# Trials on a minibinder against a Micrococcales flavoprotein domain-containing protein

The target was a flavoprotein domain-containing protein from Micrococcales.

Target sequence: MKKILLVVSGAASAMFAPFHINWATETSPGMDVKVLLSRAATRFVQPAALALVSRSEVLLDDWEEWDASRSTHVELSRWADAVVVCPASFNYVNSYTSGLADRPSLLILQMTHVPKVFAPSFPPGIEPDRWLNKLAQLPSTHFLKFADARSAGTGRHEGTANRSFLDALRLLSDIEEERISDAA

Starting binder sequence: MEFKSKEEAVAYFLREFPGEIEMAEEIFFKLGIDDDGDDDDNPAFKEIKKIVLEMQEKLVEIAKKYQ

The two are predicted to dock like this:
Amino acid sequence: MKKILLVVSGAASAMFAPFHINWATETSPGMDVKVLLSRAATRFVQPAALALVSRSEVLLDDWEEWDASRSTHVELSRWADAVVVCPASFNYVNSYTSGLADRPSLLILQMTHVPKVFAPSFPPGIEPDRWLNKLAQLPSTHFLKFADARSAGTGRHEGTANRSFLDALRLLSDIEEERISDAA
Amino acid sequence: MEFKSKEEAVAYFLREFPGEIEMAEEIFFKLGIDDDGDDDDNPAFKEIKKIVLEMQEKLVEIAKKYQ
Repeated sequence: MKKILLVVSGAASAMFAPFHINWATETSPGMDVKVLLSRAATRFVQPAALALVSRSEVLLDDWEEWDASRSTHVELSRWADAVVVCPASFNYVNSYTSGLADRPSLLILQMTHVPKVFAPSFPPGIEPDRWLNKLAQLPSTHFLKFADARSAGTGRHEGTANRSFLDALRLLSDIEEERISDAA
Repeated sequence: MEFKSKEEAVAYFLREFPGEIEMAEEIFFKLGIDDDGDDDDNPAFKEIKKIVLEMQEKLVEIAKKYQ
């Protein structure tokens, strides 16, 4: 999987996206990343920083910003080998699972059949499994799980909670390996 | 220090900040802060956001020098 459509939605962890994209492209030099950036995410990440590290134009994920005479959403849905939503805000997950298409990325997700990985980033107090189970019911849709509660208490199995773009790419690699094994 | 391209300059800058972003991210996730919101009332969140946004600004600034 070389062509990744990355959707950056409005959660505070979006502030780490430029660094994760840079590390991902260094690890996989043949990978092309195109970024759709939500307006809500611009509070946490500069479009210019994303453009530099992805070496691609960053598009705002807002229909009003797209050329109505062009079917860019069709072009992107055909271009992508996989879609990653990172961070996937609570609002974004609910919008997608409810079938909304009021943003270009939401329509693209419904149009393409490639693997989709969500990296959830929910506010405290939300029961994440309640909402992530809705994602699990959608075709070709996968998500990164929250960190083990043990890592919060012990410090030994700590870590990043591994909801980064790099972790999403590892999950995509695992999905592809399983598909190849099943096809043989 | 001179680089041949903006890509080389960006890679060099991010190699020189090997732990700060990783540590900031680790602290951020341990805080369990509302990722849908902008909670400026949480002092630790404000400091992490300030640090990371400043690093984004420096990234853009360095890369512009080598366009």

All structures and binding effects described here were computed rather than measured.

## Trial 1: E22L/F29L/L59M

In the starting binder, Glu22 grazed target Trp23, Phe29 lay against target Ser13 and Ala161, and Leu59 only skimmed target Pro18, Ala49, Leu52 and Val53. The predicted binding call for E22L/F29L/L59M was a gain, and this variant became the template, the best design so far.

Leu22 settled against target Trp23, and Met59 against target Pro18, Phe19 and Ala49, while Leu29 merely brushed target Thr160. A nonpolar leucine and a longer, flexible methionine probably suited these hydrophobic surfaces, though their contributions could not be separated.

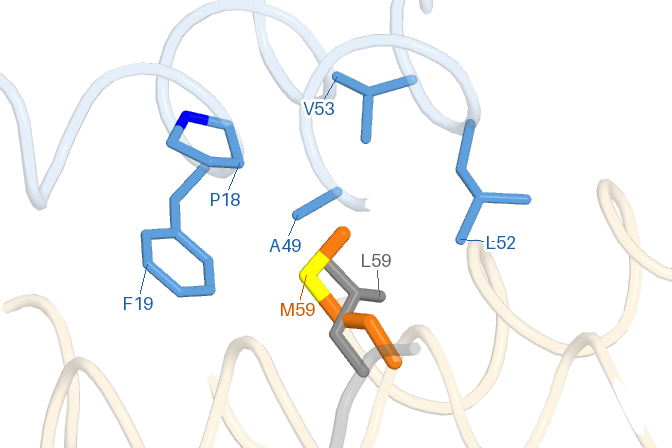
L59M near target Pro18, Phe19 and Ala49, with the old side chain gray, the new one orange and target residues blue. The close-ups each come from a single predicted structure, whose polar contacts are dashed; the text goes by what most predictions agree on, which may be fewer bonds.

## Trial 2: I21F/Q56N/E57K

Binder Ile21 touched target Phe19 and Trp23. Gln56 hydrogen-bonded to the target backbone at Met15, Phe44 and Gln46, and Glu57 to target Gln46. The variant was predicted to underperform the template by a wide margin.

Phe21 lost target Trp23, Asn56 kept only the bond to target Met15, and Lys57 no longer bonded to target Gln46. Asparagine has the same amide as glutamine on a shorter arm, probably too short to span this backbone site.

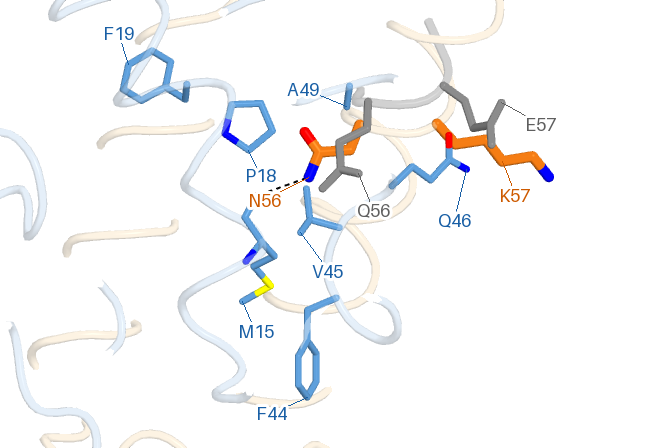
Q56N and E57K near target Met15, Phe44 and Gln46.

## Trial 3: F28A/D38T/Q56K

Binder Phe28 covered target Ala12, Ser13, Met15 and Phe16, Asp38 grazed target Arg43, and Gln56 held its backbone bonds. These replacements were expected to weaken the complex greatly.

The variant could not be placed reliably on the target, so its contacts were unknown. Alanine removes a broad aromatic surface, and lysine cannot both donate and accept hydrogen bonds as glutamine does. Either change might have contributed.

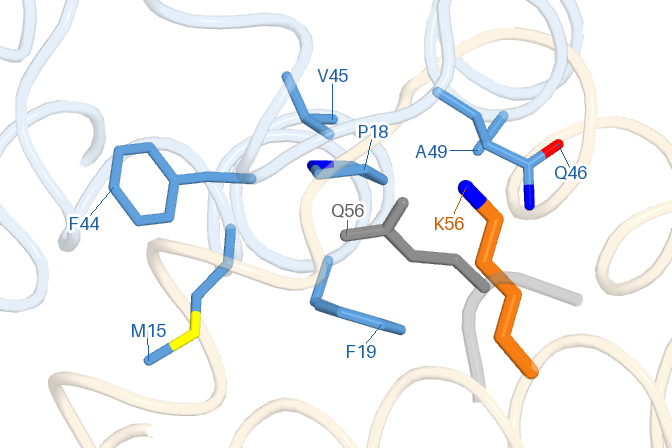
Q56K, laid onto the template's pose, near target Met15, Phe44 and Gln46.

## Trial 4: D36Y/V52E/L53F

Binder Asp36, in the loop between the helices, made a backbone hydrogen bond to target Arg43. Val52 rested on target Met15, Phe16 and Phe19, and Leu53 on target Phe44. Compared with the template, the variant gave much looser predicted binding.

No dependable pose emerged. Burying the charge of Glu52 among hydrophobic side chains was a plausible cause, although the bulkier Tyr36 and Phe53 might also have interfered.

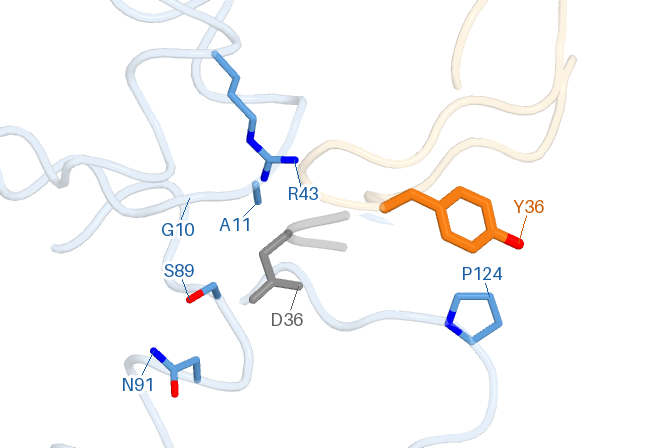
D36Y, laid onto the template's pose, near target Gly10, Ala11 and Arg43.

## Trial 5: I48V

Binder Ile48, on the second helix, lightly touched target Met15 and Phe16. The computed binding call for I48V was a gain, and the variant became the template.

Valine, one methyl group smaller, touched the same residues just as lightly. Elsewhere, binder Glu7 gained contact with target Leu52, and Val60 lost target Ala48. These contacts did not clearly explain the improvement.

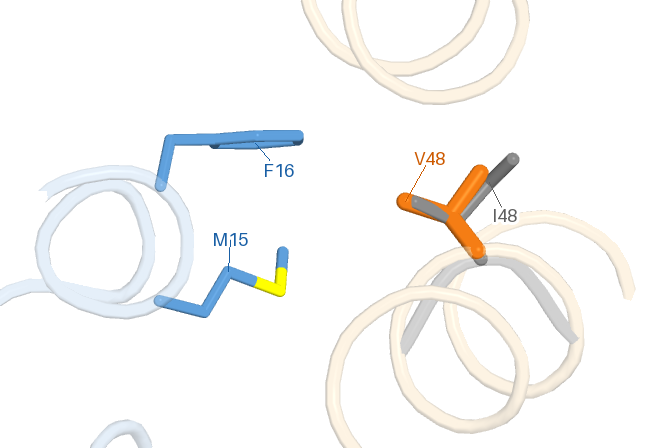
I48V beside target Met15 and Phe16.

## Trial 6: E25L/D35V/K49L

Binder Glu25 lay against target Phe16 and hydrogen-bonded to His20. Asp35 skimmed target Gly10, Ala11, Ala12 and Ser121, and Lys49 leaned on target Met15 and Phe44. The variant's predicted standing was far below the template's.

The pose shifted, and Leu25 had no lasting target contact. Val35 remained peripheral, while Leu49 kept the lysine's partners. Leucine cannot hydrogen-bond to target His20 through its side chain, which may have helped unseat the first helix.

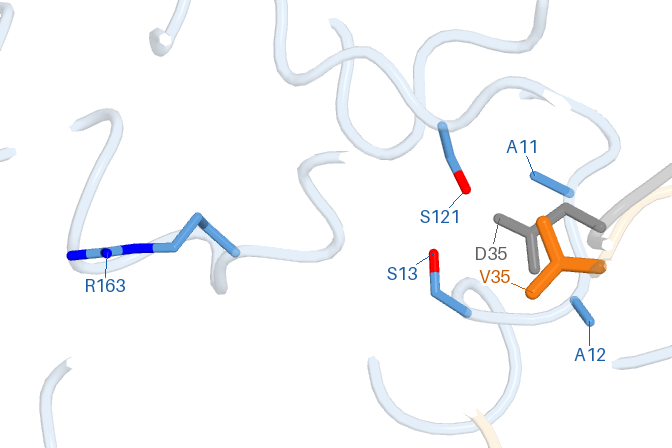
D35V near target Ala12, Ser13 and Ser121.

## Trial 7: F28L/D35E/F45Y

Binder Phe28 spanned target Ala12, Ser13, Met15 and Phe16, Asp35 grazed the region around target Ala11, and Phe45 sat against target Ala12. A much weaker complex was expected from this set.

Leu28 retained only target Ala12 and Phe16, and Tyr45 made just glancing contacts. Glu35 reached target Ala11 and hydrogen-bonded to Ser89, apparently without compensating. Together with trial 3, this suggested that position 28 needed a large side chain, though neither trial isolated it.

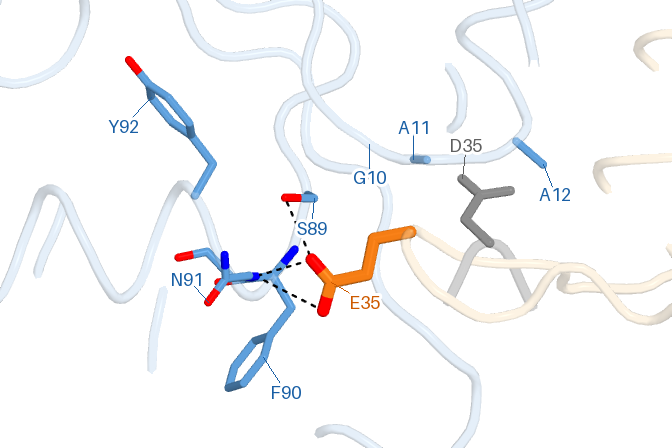
D35E near target Ala11 and Ser89.

## Trial 8: E7R/V10L/D36S

Binder Glu7 touched target Leu52 and Arg55, Val10 touched target Leu52, and Asp36 now only brushed target Gly10. Relative to the template, these replacements produced far looser modelled binding.

Arg7 had no persistent partner, Leu10 stayed on target Leu52, and Ser36 met target Pro123. Binder Val52 also lost target Phe19. Putting a positive charge near target Arg55 may have been unfavorable, but the other replacements could have shared the blame.

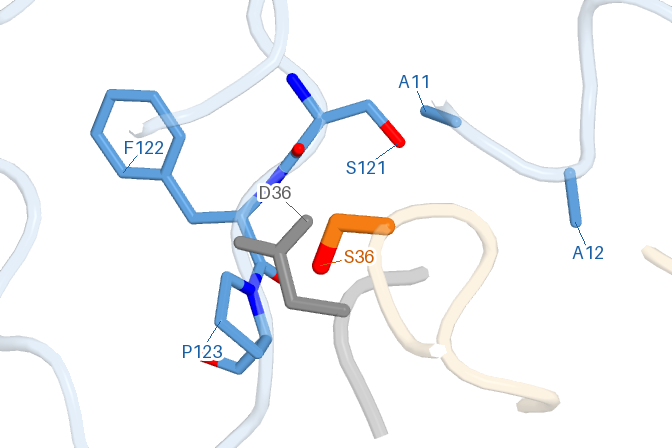
D36S near target Phe122 and Pro123, with the template laid onto the new pose.

## Trial 9: R15T

Binder Arg15 formed a salt bridge with target Glu26. The predicted binding call for R15T was essentially no change, so the template was kept.

Thr15 only grazed target Asn22 and Glu26, and binder Asp34 gained a hydrogen bond to target Ser121. The salt bridge seemed dispensable, perhaps because water competes well for charged groups at the edge of an interface.

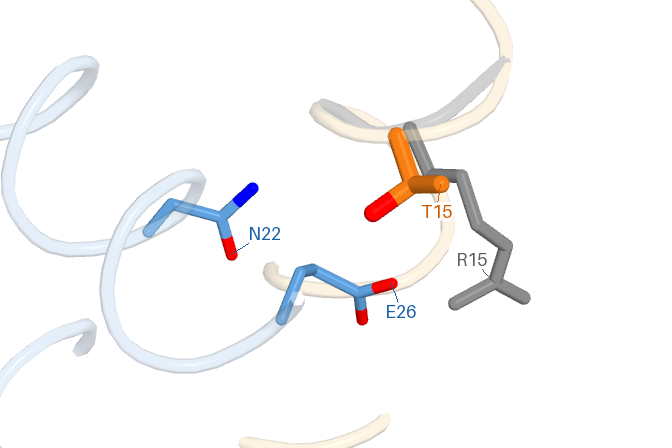
R15T beside target Asn22 and Glu26.

## Trial 10: V10R/D36S/M59V

Binder Val10 lay on target Leu52, Asp36 brushed target Gly10, and Met59 fitted against target Pro18, Phe19 and Ala49. This set was predicted to fall well short of the template.

Arg10 hydrogen-bonded to target Asn22 and Thr25 and formed a salt bridge with Glu26, but also approached the like-charged Arg55. Ser36 grazed target Arg43, and Val59 kept only target Ala49. Repulsion and lost hydrophobic contact may have outweighed the new polar bonds.

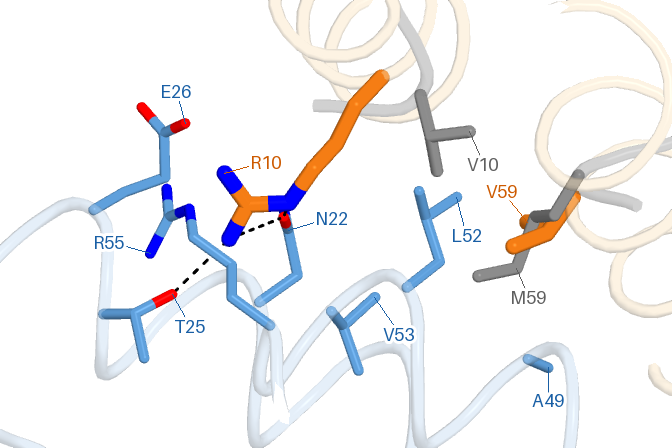
V10R and M59V near target Asn22, Glu26, Ala49 and Arg55.

## Trial 11: D34L

Binder Asp34, in the loop, made only faint contact with target Pro123. D34L was expected to weaken the complex severely.

Leu34 touched the same proline just as faintly, and the contacts offered little explanation. Aspartate can stabilize turns, and in some other models Asp34 bonded to target Ser13 or Ser121, so leucine may have disturbed the loop or its polar partnerships.

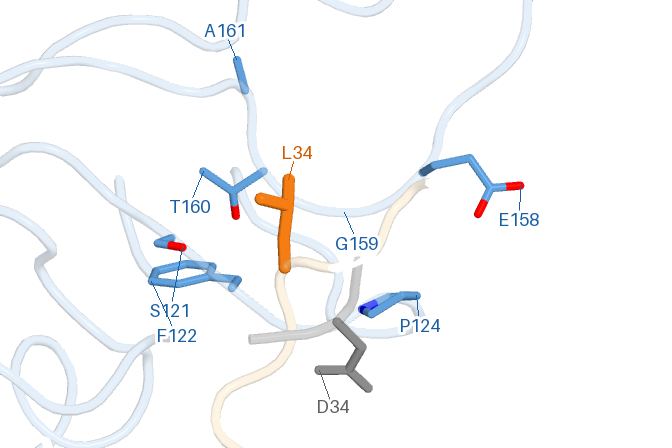
D34L near target Ser121, Phe122 and Pro124.

## Trial 12: R15L/L22P/M59S

Binder Arg15 paired with target Glu26, Leu22 rested on target Trp23, and Met59 met target Pro18, Phe19 and Ala49. Compared with the template, the variant showed much looser predicted binding.

Leu15 grazed target Asn22 and Glu26, Pro22 had no stable target contact, and Ser59 merely skimmed target Leu52. Since trial 9 had tolerated losing the salt bridge, the likelier causes were a proline disrupting the first helix and a serine too small for methionine's site.

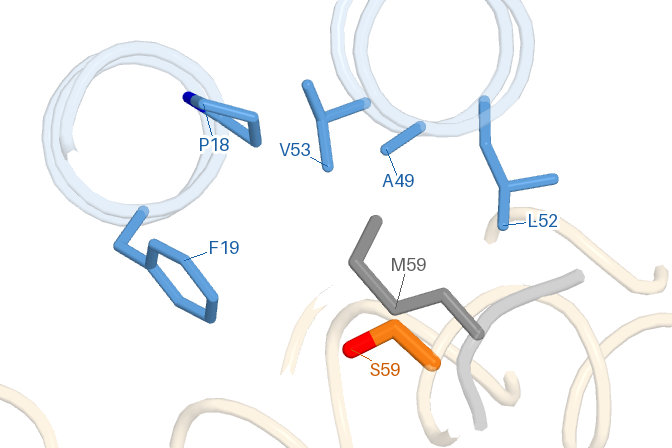
M59S near target Pro18, Phe19, Ala49 and Leu52.

## Trial 13: L14I/P18K/V60I

Binder Leu14 touched target Phe19 and Asn22, Pro18 had no regular partner, and Val60 skimmed target Gln46, Ala48, Ala49 and Leu52. The computed binding call for this set was a gain, and it became the template.

Ile14 added target Trp23, which Lys18 also reached, and Ile60 settled against target Gln46 and Ala48. Binder Asp34 bonded to target Ser13 and Ser121. Fuller coverage of the tryptophan, removal of a helical proline and a larger residue at 60 could all have helped.

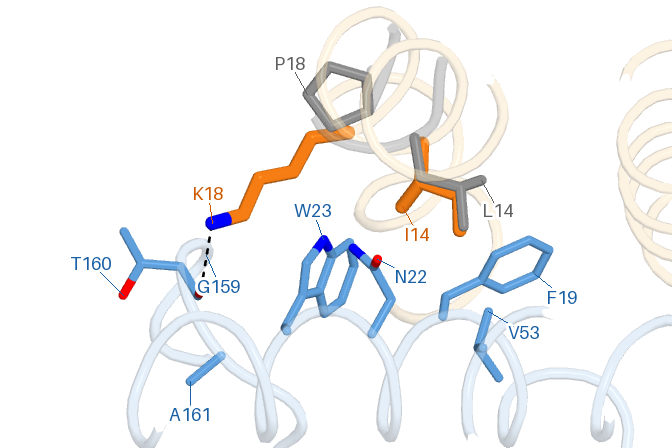
L14I and P18K near target Phe19, Asn22 and Trp23.

## Trial 14: I14T

Binder Ile14 lay against target Phe19, Asn22 and Trp23. I14T was predicted to underperform the template.

Thr14 kept target Phe19 and Asn22 but lost Trp23, and binder Met59 lost target Ala49. Threonine branches like isoleucine but is smaller and polar, so this lone replacement suggested that the aromatic patch favored hydrophobic bulk.

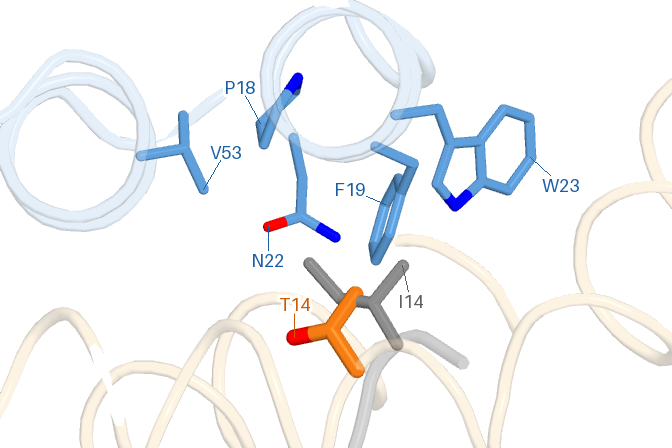
I14T beside target Phe19, Asn22 and Trp23.

## Trial 15: A24L

Binder Ala24, on the first helix, just brushed target Phe16. A24L was expected to leave the complex about the same, and it was not carried forward.

Leu24 touched the ring no more firmly. The extra bulk apparently found no pocket to fill.

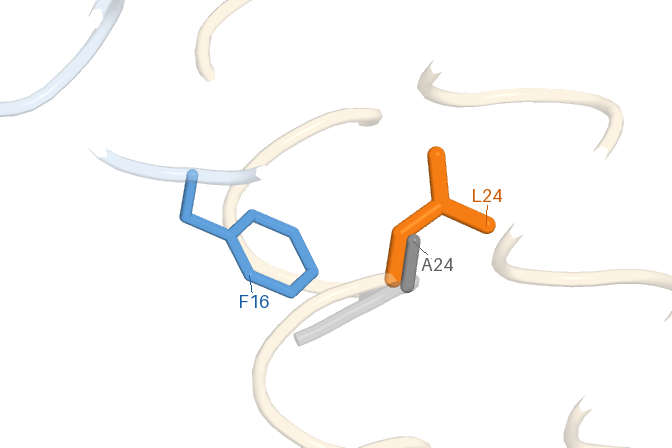
A24L beside target Phe16.

## Trial 16: K30S/D40L/E57Q

Binder Lys30 and Asp40 had no consistent target partners, while Glu57 hydrogen-bonded to target Gln46. The variant gave roughly equivalent predicted binding, and the template stayed.

Ser30 and Leu40 remained out of contact, and Gln57 preserved the hydrogen bond. Unlike the lysine in trial 2, glutamine retained an oxygen able to accept that bond, so the negative charge appeared unnecessary.

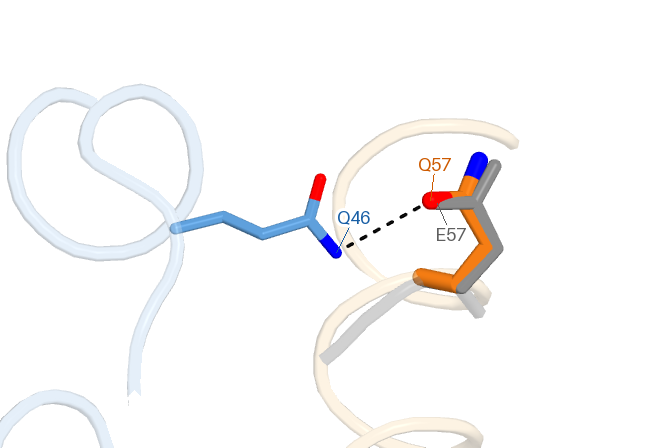
E57Q beside target Gln46.

## Trial 17: L29Q/I33F/M59E

Binder Leu29 had no lasting target contact, Ile33 grazed target Ala12, and Met59 nestled against target Pro18, Phe19 and Ala49. The predicted binding call was a loss.

Gln29 reached target Ala161, Phe33 found no stable partner, and Glu59 lay against target Ala49 and Leu52. Like valine and serine before it, glutamate at 59 failed to engage target Pro18 and Phe19, which may have contributed.

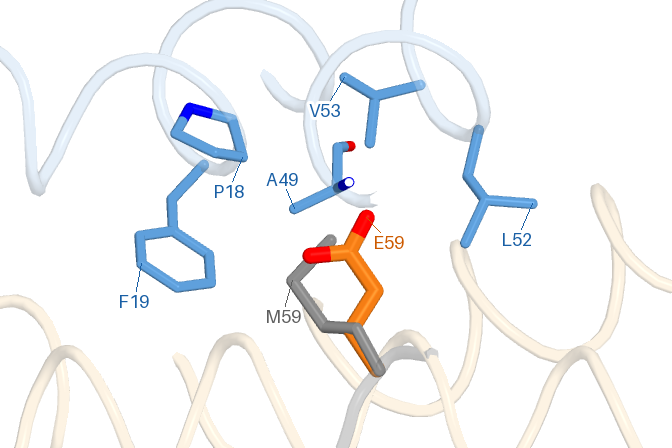
M59E near target Pro18, Phe19, Ala49 and Leu52.

## The resulting design

The best design overall came from trial 13 and carried L14I/P18K/E22L/F29L/I48V/L59M/V60I. It was predicted to bind far better than the starting binder, with a confidently modelled interface.

Final binder sequence: MEFKSKEEAVAYFIREFKGEILMAEEIFLKLGIDDDGDDDDNPAFKEVKKIVLEMQEKMIEIAKKYQ

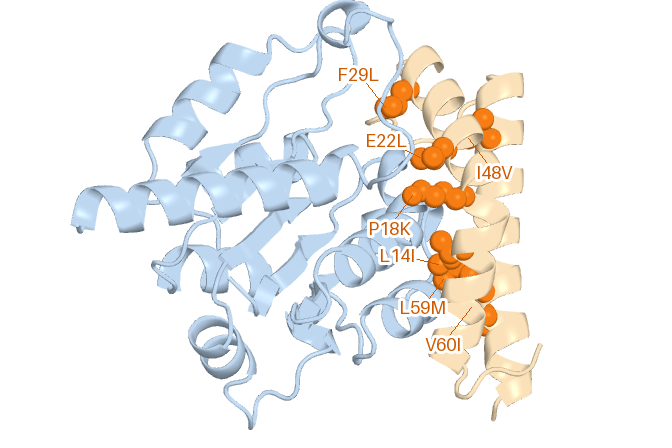
The final complex, with the target pale blue, the binder pale orange and side chains that differ from the start as orange spheres.

## What the target wanted

The predictions favored broad nonpolar coverage of the target's helical surface. On the binder's first helix, Ile14, Ile21, Leu22 and Lys18 gathered around target Trp23, with the isoleucines also on Phe19, while the large ring of Phe28 covered target Ala12, Ser13, Met15 and Phe16. On the second, the favored design had a compact hydrophobic Val52 against target Met15, Phe16 and Phe19, a long nonpolar Met59 reaching target Pro18, Phe19 and Ala49, and Ile60 beside target Ala48.

The favored polar residues were binder Gln56, long enough to bridge the target backbone at Met15, Phe44 and Gln46, Glu25 facing target His20, and Asp34 in the loop. Position 57 accepted glutamate or glutamine, and the Arg15 salt bridge appeared optional.

The predictions argued most directly against leucine at binder position 34 and threonine at 14. Less certainly, because the replacements came in sets, they disfavored smaller residues at 28, 56 or 59, charge at 52, 56 or 59, arginine near target Arg55, and proline within the first helix.